Target, a SpoIIAA-like protein from Maricaulis: MRHTIEFDHENKWVLTRFRGPLLIDEAVALLKTSVSFPEWSPAWDRIIDYSDGLLGDLDVEAVQRGKVALGEVLSAAYGGKPTLSAQVCADPIKLPLIKYWIGLGDGDYPAGLKLFDSIAEAQAWILASRAAR

Starting binder, an 81-residue miniprotein: QIDPTLLRQVLKVKDMSKKELLEALRKKLEKFEKDMKKKGFSEEDIKIAKDAMKKQQNDIIVERAKYRKKYGGSGGSSSNQ

Modelled complex:
């Protein structure tokens, strides 16, 4: 499949990798899958890799509605419990669109979200953040 | 072969004239640029984002033209198959 989901049961994170254009409704569906499998609990965090992906919906209103929908999925799944979302983009050409998509310029950004150049850095950050709790 | 996501995008605009499509895409790019400026993105980041968006828009323009040539676009008044 073009987009992939990998479940790391030892480390309790879901790694989602995007390939090519990503529609907003696909992003919402992938997030729902990431927080609805049988072994899932609020202890699971998420790593999302955009390095080979593109934001395919280039309509400002669609992007804003998509961000609301993603937030609703997370709120329903975590119930206000803290969670980590590591975003990955190794490609500098894609980086400004990814920053826009994940809301780094917005004032109401969720806590526990951070952007990295690599999956390895994202994994290290999740482990370090858990150890500091 | 065509990326299924790109095909979905093409099907949304298959019946627009080329002039209508180009104007709609230009307006979307303008709104996106204005929103990025409002959110405090640098001119450098906005330029990089616009160039990436223009590349995606060009793919839509090219693939819509191929689709209309193959299926006759809106000229046939047929179902959208």
């Amino acid at each position: 499949m073009r987009h992939t989901i990998e479940f790391d049961h030892e480390n309790k994170w879901v790694l989602t990798r995007f390939r090519g254009p990503l529609l907003i409704d696909e992003a919402v569906a992938l997030l729902k899958t990431s927080v609805s499998f049988p072994e899932w609990s609020p202890a699971w965090d998420r790593i999302i890799d955009y390095s080979d992906g593109l934001l395919g919906d280039l309509d400002v209103e669609a992007v804003q509605r998509g961000k609301v929908a993603l937030g609703e999925v997370l709120s329903a799944a975590y119930g206000g419990k803290p969670t980590l979302s590591a975003q990955v983009c190794a490609d500098p050409i894609k980086l400004p669109l990814i920053k826009y998509w994940i809301g780094l310029g917005d004032g109401d950004y969720p806590a526990g979200l951070k952007l990295f150049d690599s999956i390895a850095e994202a994994q290290a950050w999740i482990l370090a953040s858990r150890a500091a709790r | 072969q065509i990326d299924p996501t790109l095909l979905r995008q093409v099907l949304k605009v298959k019946d627009m004239s080329k002039k209508e499509l180009l104007e709609a895409l230009r307006k979307k790019l303008e709104k996106f640029e204005k929103d990025m400026k409002k959110k405090g993105f640098s001119e450098e980041d906005i330029k990089i984002a616009k160039d990436a968006m223009k590349k995606q828009q060009n793919d839509i323009i090219v693939e819509r033209a191929k689709y209309r040539k193959k299926y006759g676009g809106s000229g046939g008044s047929s179902s959208n198959q």

The site has three parts. A target helix presents I93, K94, P96, L97, K99 and Y100. A target loop runs from L54 to D59, followed by the helical V60 and E61. The remaining patch includes P21, L23, D25 and E26. The binder's first helix meets this patch, while its second and third helices share most of the rest.

All structures and binding effects here are computed predictions, not measurements. Each variant is compared with the parent sequence, meaning the best design so far.

We begin with K12E+K39A. In the binder's first helix, K12 only grazes target D57; in its second, K39 rests against target Y100. Binding with K12E+K39A is predicted to worsen. Neither new residue holds a steady contact. Alanine may be too short to cover the tyrosine, and glutamate may be repelled by D57, but we cannot separate the effects.

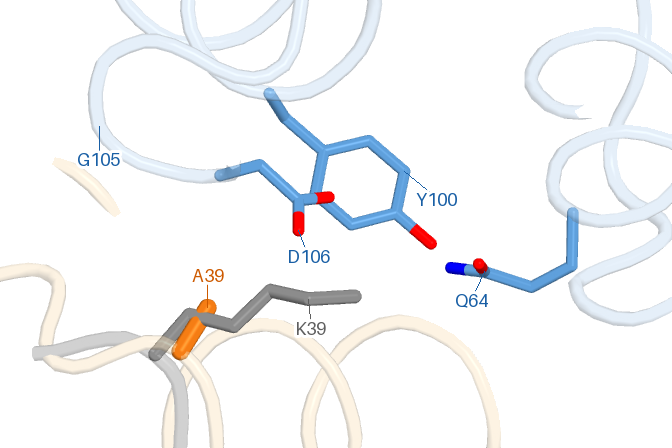
K39A with target Q64, Y100, G105 and D106; in close-ups the old side chain is gray, the new one orange and the target's residues blue. Dashes in these pictures mark polar contacts in a single prediction; the text counts only contacts that most of the models share.

T5V changes a first-helix threonine lying against target P21 and L23. When T5V is modeled, the complex is essentially unaffected. Valine, similar in size and shape, touches the same residues, so the hydroxyl seems dispensable. The parent keeps T5.

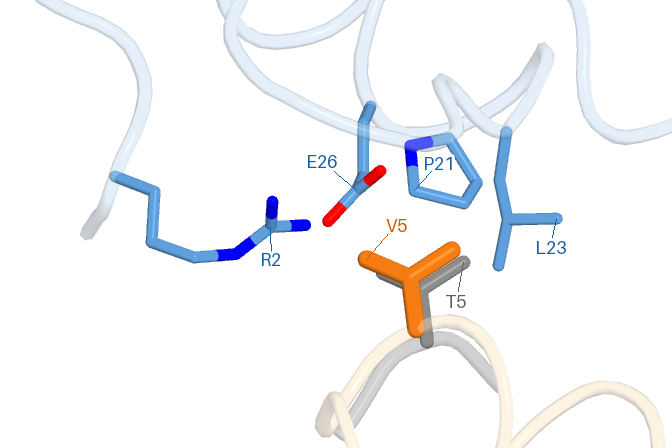
T5V with target R2, P21, L23 and E26.

K39V alters the lysine on target Y100 by itself. This variant is predicted to engage the target far less strongly than the parent sequence, and no reliable bound arrangement emerges. Lysine's long hydrocarbon stem can lie along an aromatic ring, and valine, like alanine, probably lacks the reach.

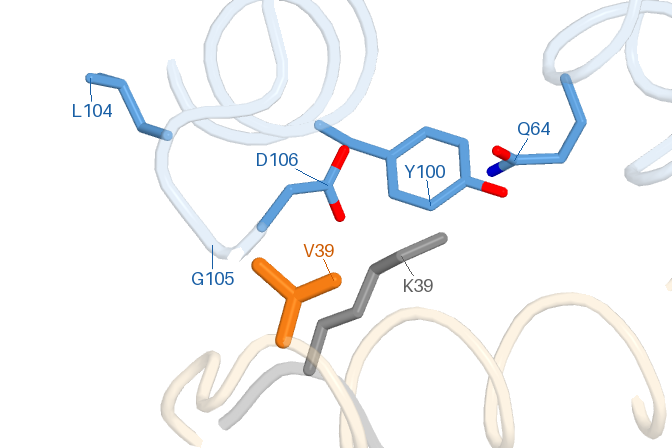
K39V, overlaid on the earlier design's pose, with target Q64, Y100, L104, G105 and D106.

A52L enlarges a third-helix alanine that scarcely reaches target I93 and L97. As I read the prediction, A52L is a gain for binding. Leucine nestles against target L54, I93, K94 and L97, apparently filling a hydrophobic space that alanine leaves open. The A52L design becomes the parent sequence.

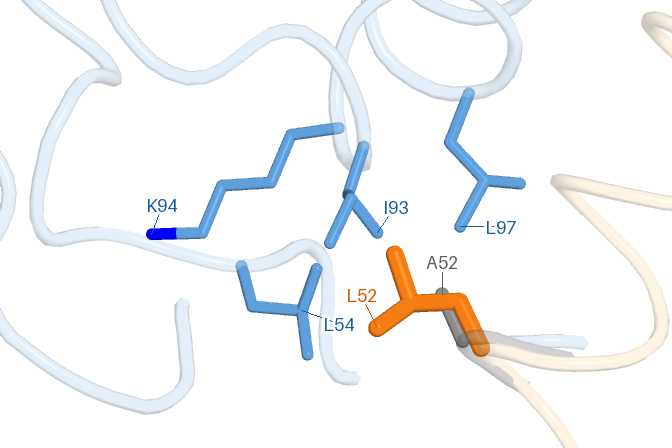
A52L with target L54, I93, K94 and L97.

M36G removes a second-helix side chain that leans on target Y100. With M36G in place, the target is predicted to be engaged worse than by the parent. Glycine makes no lasting contact, and binder K39 also leaves Y100. Lost packing is a likely cause, and glycine may loosen the helix too.

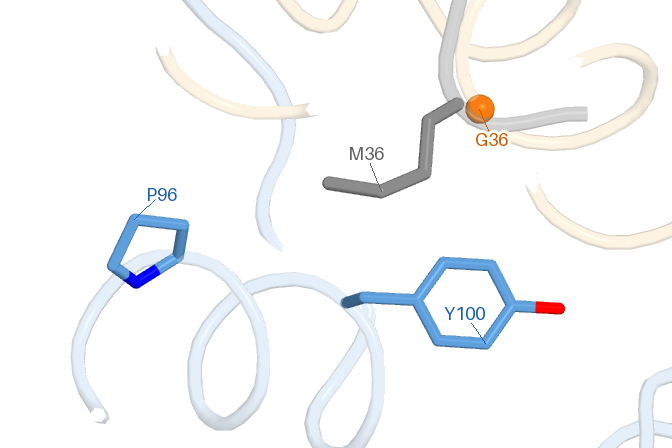
M36G with target P96 and Y100.

Next comes T5V+L52F. In this parent, T5 touches target P21 and L23 and hydrogen-bonds to E26, while L52 sits among target L54, I93, K94 and L97. Binding with the pair is predicted to worsen. Valine keeps the packing without the hydrogen bond, and phenylalanine retains only L54 and L97. Since T5V was neutral earlier, suspicion falls on the rigid ring, though that test used a different parent.

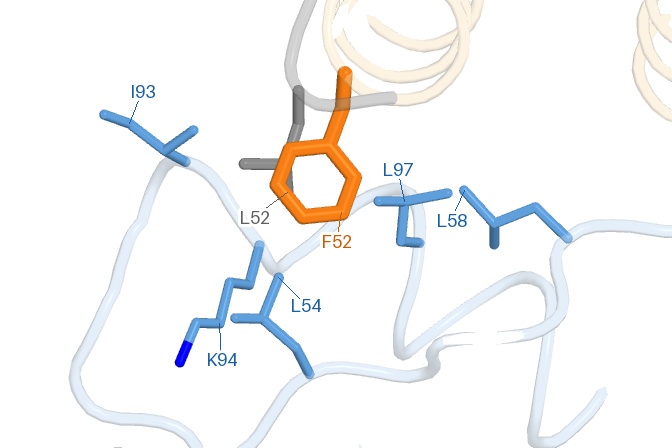
L52F with target L54, L58, I93, K94 and L97.

R8L replaces a first-helix arginine that lies on target L23 and forms a salt bridge with D25. When R8L is modeled, the complex is destabilized. Leucine finds no steady partner, and binder T5 slips off L23. This acidic edge seems to suit a long, positively charged side chain.

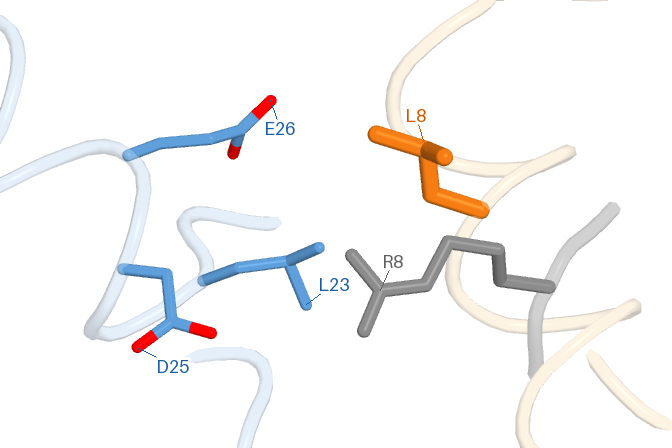
R8L with target L23, D25 and E26.

Q56M changes a third-helix glutamine that touches target L54 and hydrogen-bonds to the backbone of L55. The variant is predicted to engage the target about as strongly as the parent. Methionine settles against target P21 and G56 instead, so new packing may offset the lost bond. The parent keeps Q56.

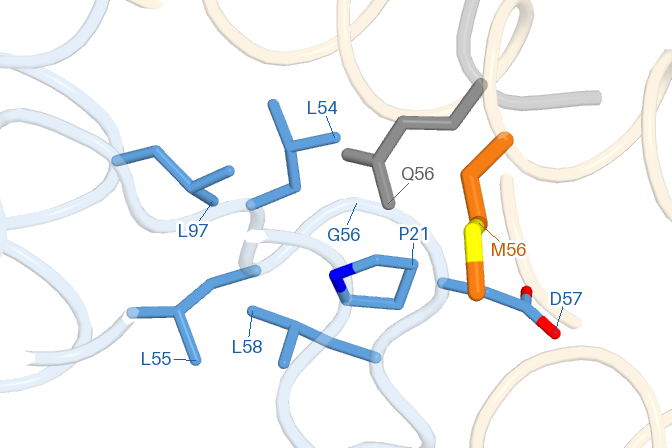
Q56M with target P21, L54, L55, G56, D57, L58 and L97.

In K31Y+I48N, the second-helix K31 starts out paired with target E61, and the third-helix I48 rests on target I93 and P96. By my reading, the pair is a predicted loss for binding. Tyrosine touches target V60 and hydrogen-bonds to Q64, while asparagine has no stable contact. A salt bridge and hydrophobic packing vanish together, and either could be responsible.

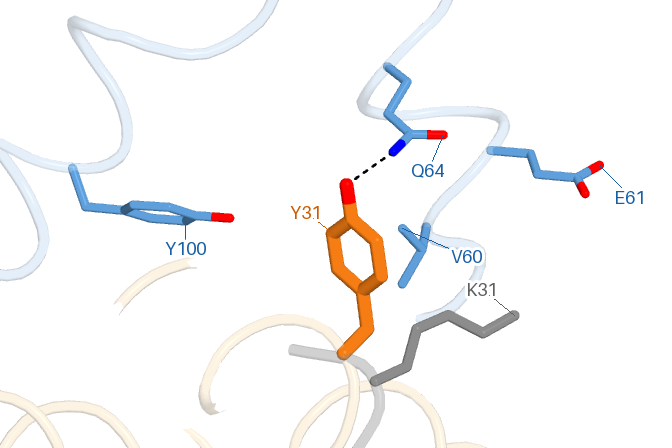
K31Y with target V60, E61, Q64 and Y100.

F41N alters the loop between the binder's second and third helices, where phenylalanine lies against target K99 and Y100. With F41N in place, predicted engagement is far worse than the parent's. Asparagine holds no steady contact, and binder L52 loses target L54 and K94. The ring probably both covers Y100 and helps seat the third helix.

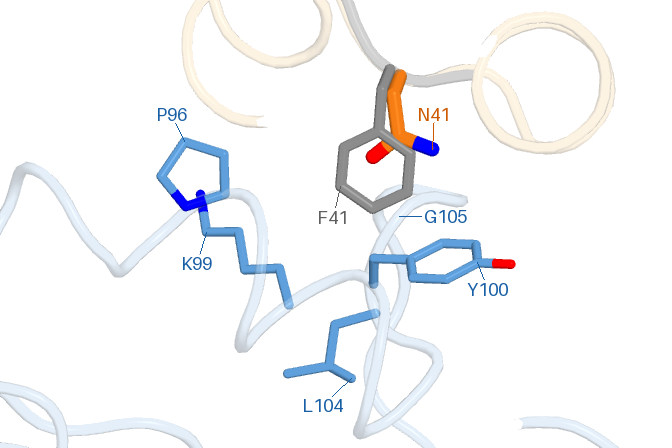
F41N with target P96, K99, Y100, L104 and G105.

L52K puts a positive charge in place of the leucine touching target L54, I93, K94 and L97. Binding with L52K is predicted to worsen sharply. Lysine keeps only L97. Burying a charge among hydrophobic groups, next to the target's own K94, is presumably costly.

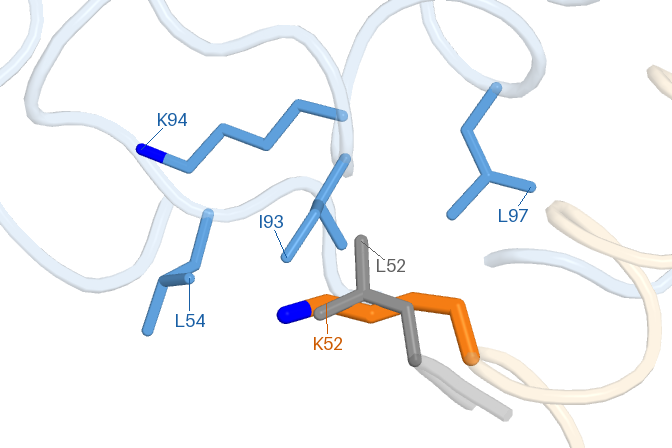
L52K with target L54, I93, K94 and L97.

L52R offers arginine to the same cluster around leucine. When L52R is modeled, the complex is strongly destabilized. Arginine reaches target L54 and L97 but misses I93 and K94. Phenylalanine, lysine and arginine all lose those last contacts, suggesting that both shape and nonpolar character matter.

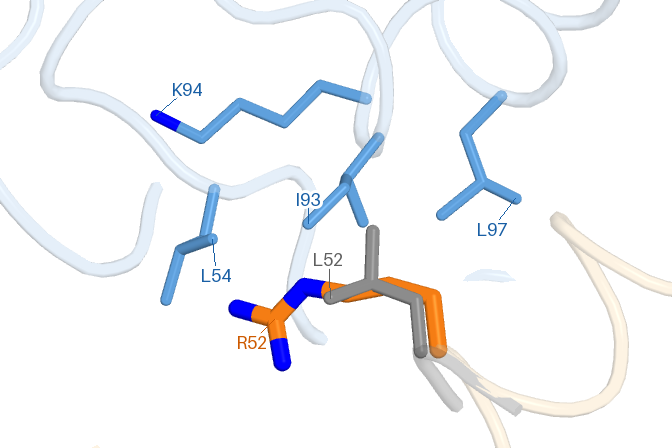
L52R with target L54, I93, K94 and L97.

M36H swaps the methionine on target Y100 for a polar ring. The variant is predicted to engage the target far less strongly than the parent. With no trustworthy bound structure, contacts cannot explain why. Taken with M36G, it suggests a need for a flexible, nonpolar side chain here.

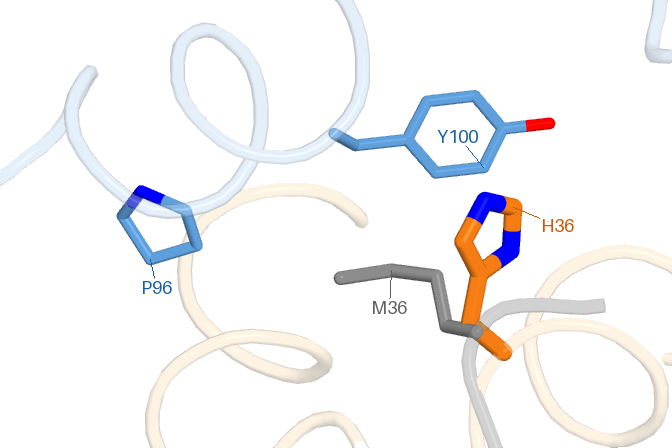
M36H, overlaid on the earlier design's pose, with target P96 and Y100.

K31Y+D35N makes two substitutions in the second helix. K31 forms the salt bridge to target E61, and D35 touches target V60 and Y100, hydrogen-bonding to the latter. The way I see it, the pair is a large predicted loss for binding. Tyrosine lies on target V60 and Q64, while asparagine touches Y100 but loses the hydrogen bond and V60. Both polar links may matter, but neither substitution is tested alone.

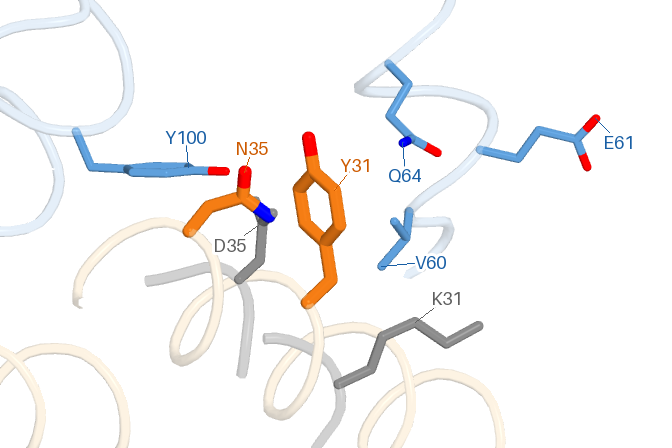
K31Y+D35N with target V60, E61, Q64 and Y100.

In F32L+M53I, the second-helix F32 begins against target V60, L97 and Y100, and the third-helix M53 against target L58 and L97. With both substitutions in place, the target is predicted to be engaged better than by the parent. Leucine keeps only Y100 and isoleucine only L97. The first helix also shifts its contacts: T5 trades target P21 and L23 for L54, R8 pairs with E26, and Q9 meets P21. The binder may be seating differently, but the contacts do not clearly explain the gain, and neither substitution can claim it alone. Both are carried into the new parent sequence.

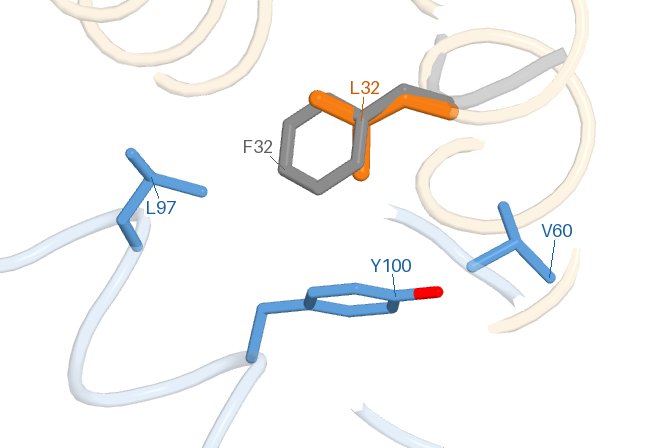
F32L with target V60, L97 and Y100.

A49L+L52Q alters the third helix, where A49 touches target L97 and L52 now rests on target L55, K94 and L97. Binding with the pair is predicted to worsen. L49 reaches target L58, L97 and Y100, while Q52 gives up its packing for a hydrogen bond to the backbone of target I93. Losing L52 would fit the earlier variants at that position, though crowding by L49 remains possible.

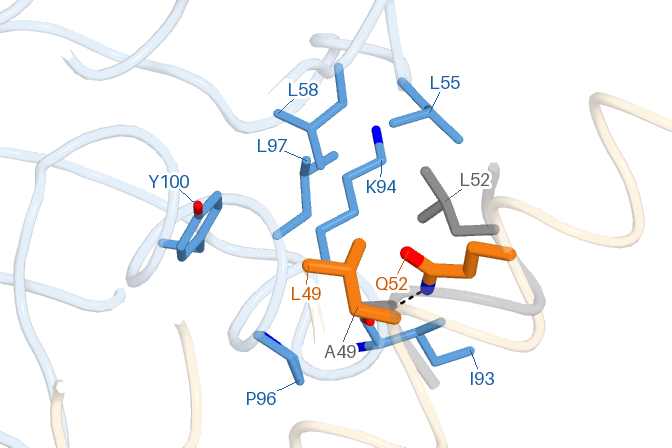
A49L+L52Q with target L55, L58, I93, K94, P96, L97 and Y100.

The best design overall is F32L+A52L+M53I. It is predicted to bind far better than the start, with a confidently modeled interface.

Its sequence: QIDPTLLRQVLKVKDMSKKELLEALRKKLEKLEKDMKKKGFSEEDIKIAKDLIKKQQNDIIVERAKYRKKYGGSGGSSSNQ

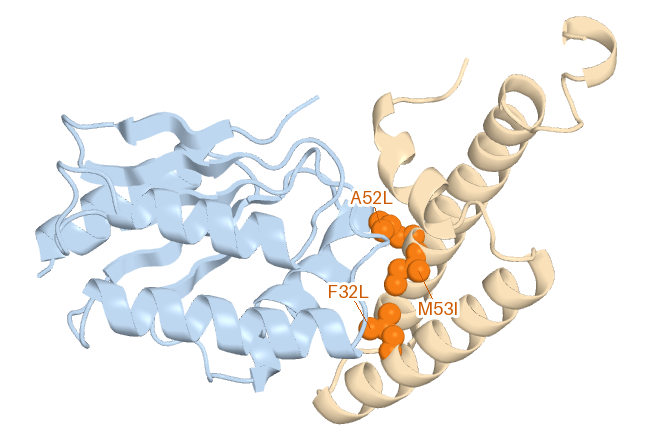
The whole final complex, with the target pale blue, the binder pale orange and side chains that differ from the start as orange spheres.

For this target, the predictions favor close packing along the helix from I93 to Y100. Binder position 52 does best with leucine against target K94 and L97, flanked by nonpolar I48, A49 and I53. Target Y100 is best surrounded by the binder's flexible M36, long K39 and aromatic F41, with D35 supplying a hydrogen bond. Bigger is not always better, since L32 with I53 is favored over the bulkier original pair.

At the edge, the predictions favor a positive side chain at binder position 8, facing target D25 and E26, and more tentatively keeping K31. Positions 5 and 56 tolerate the similarly sized nonpolar replacements tried. They argue against positive charge at 52, and probably an aromatic or polar group there, as well as glycine or histidine at 36, short side chains at 39 and a small polar residue at 41.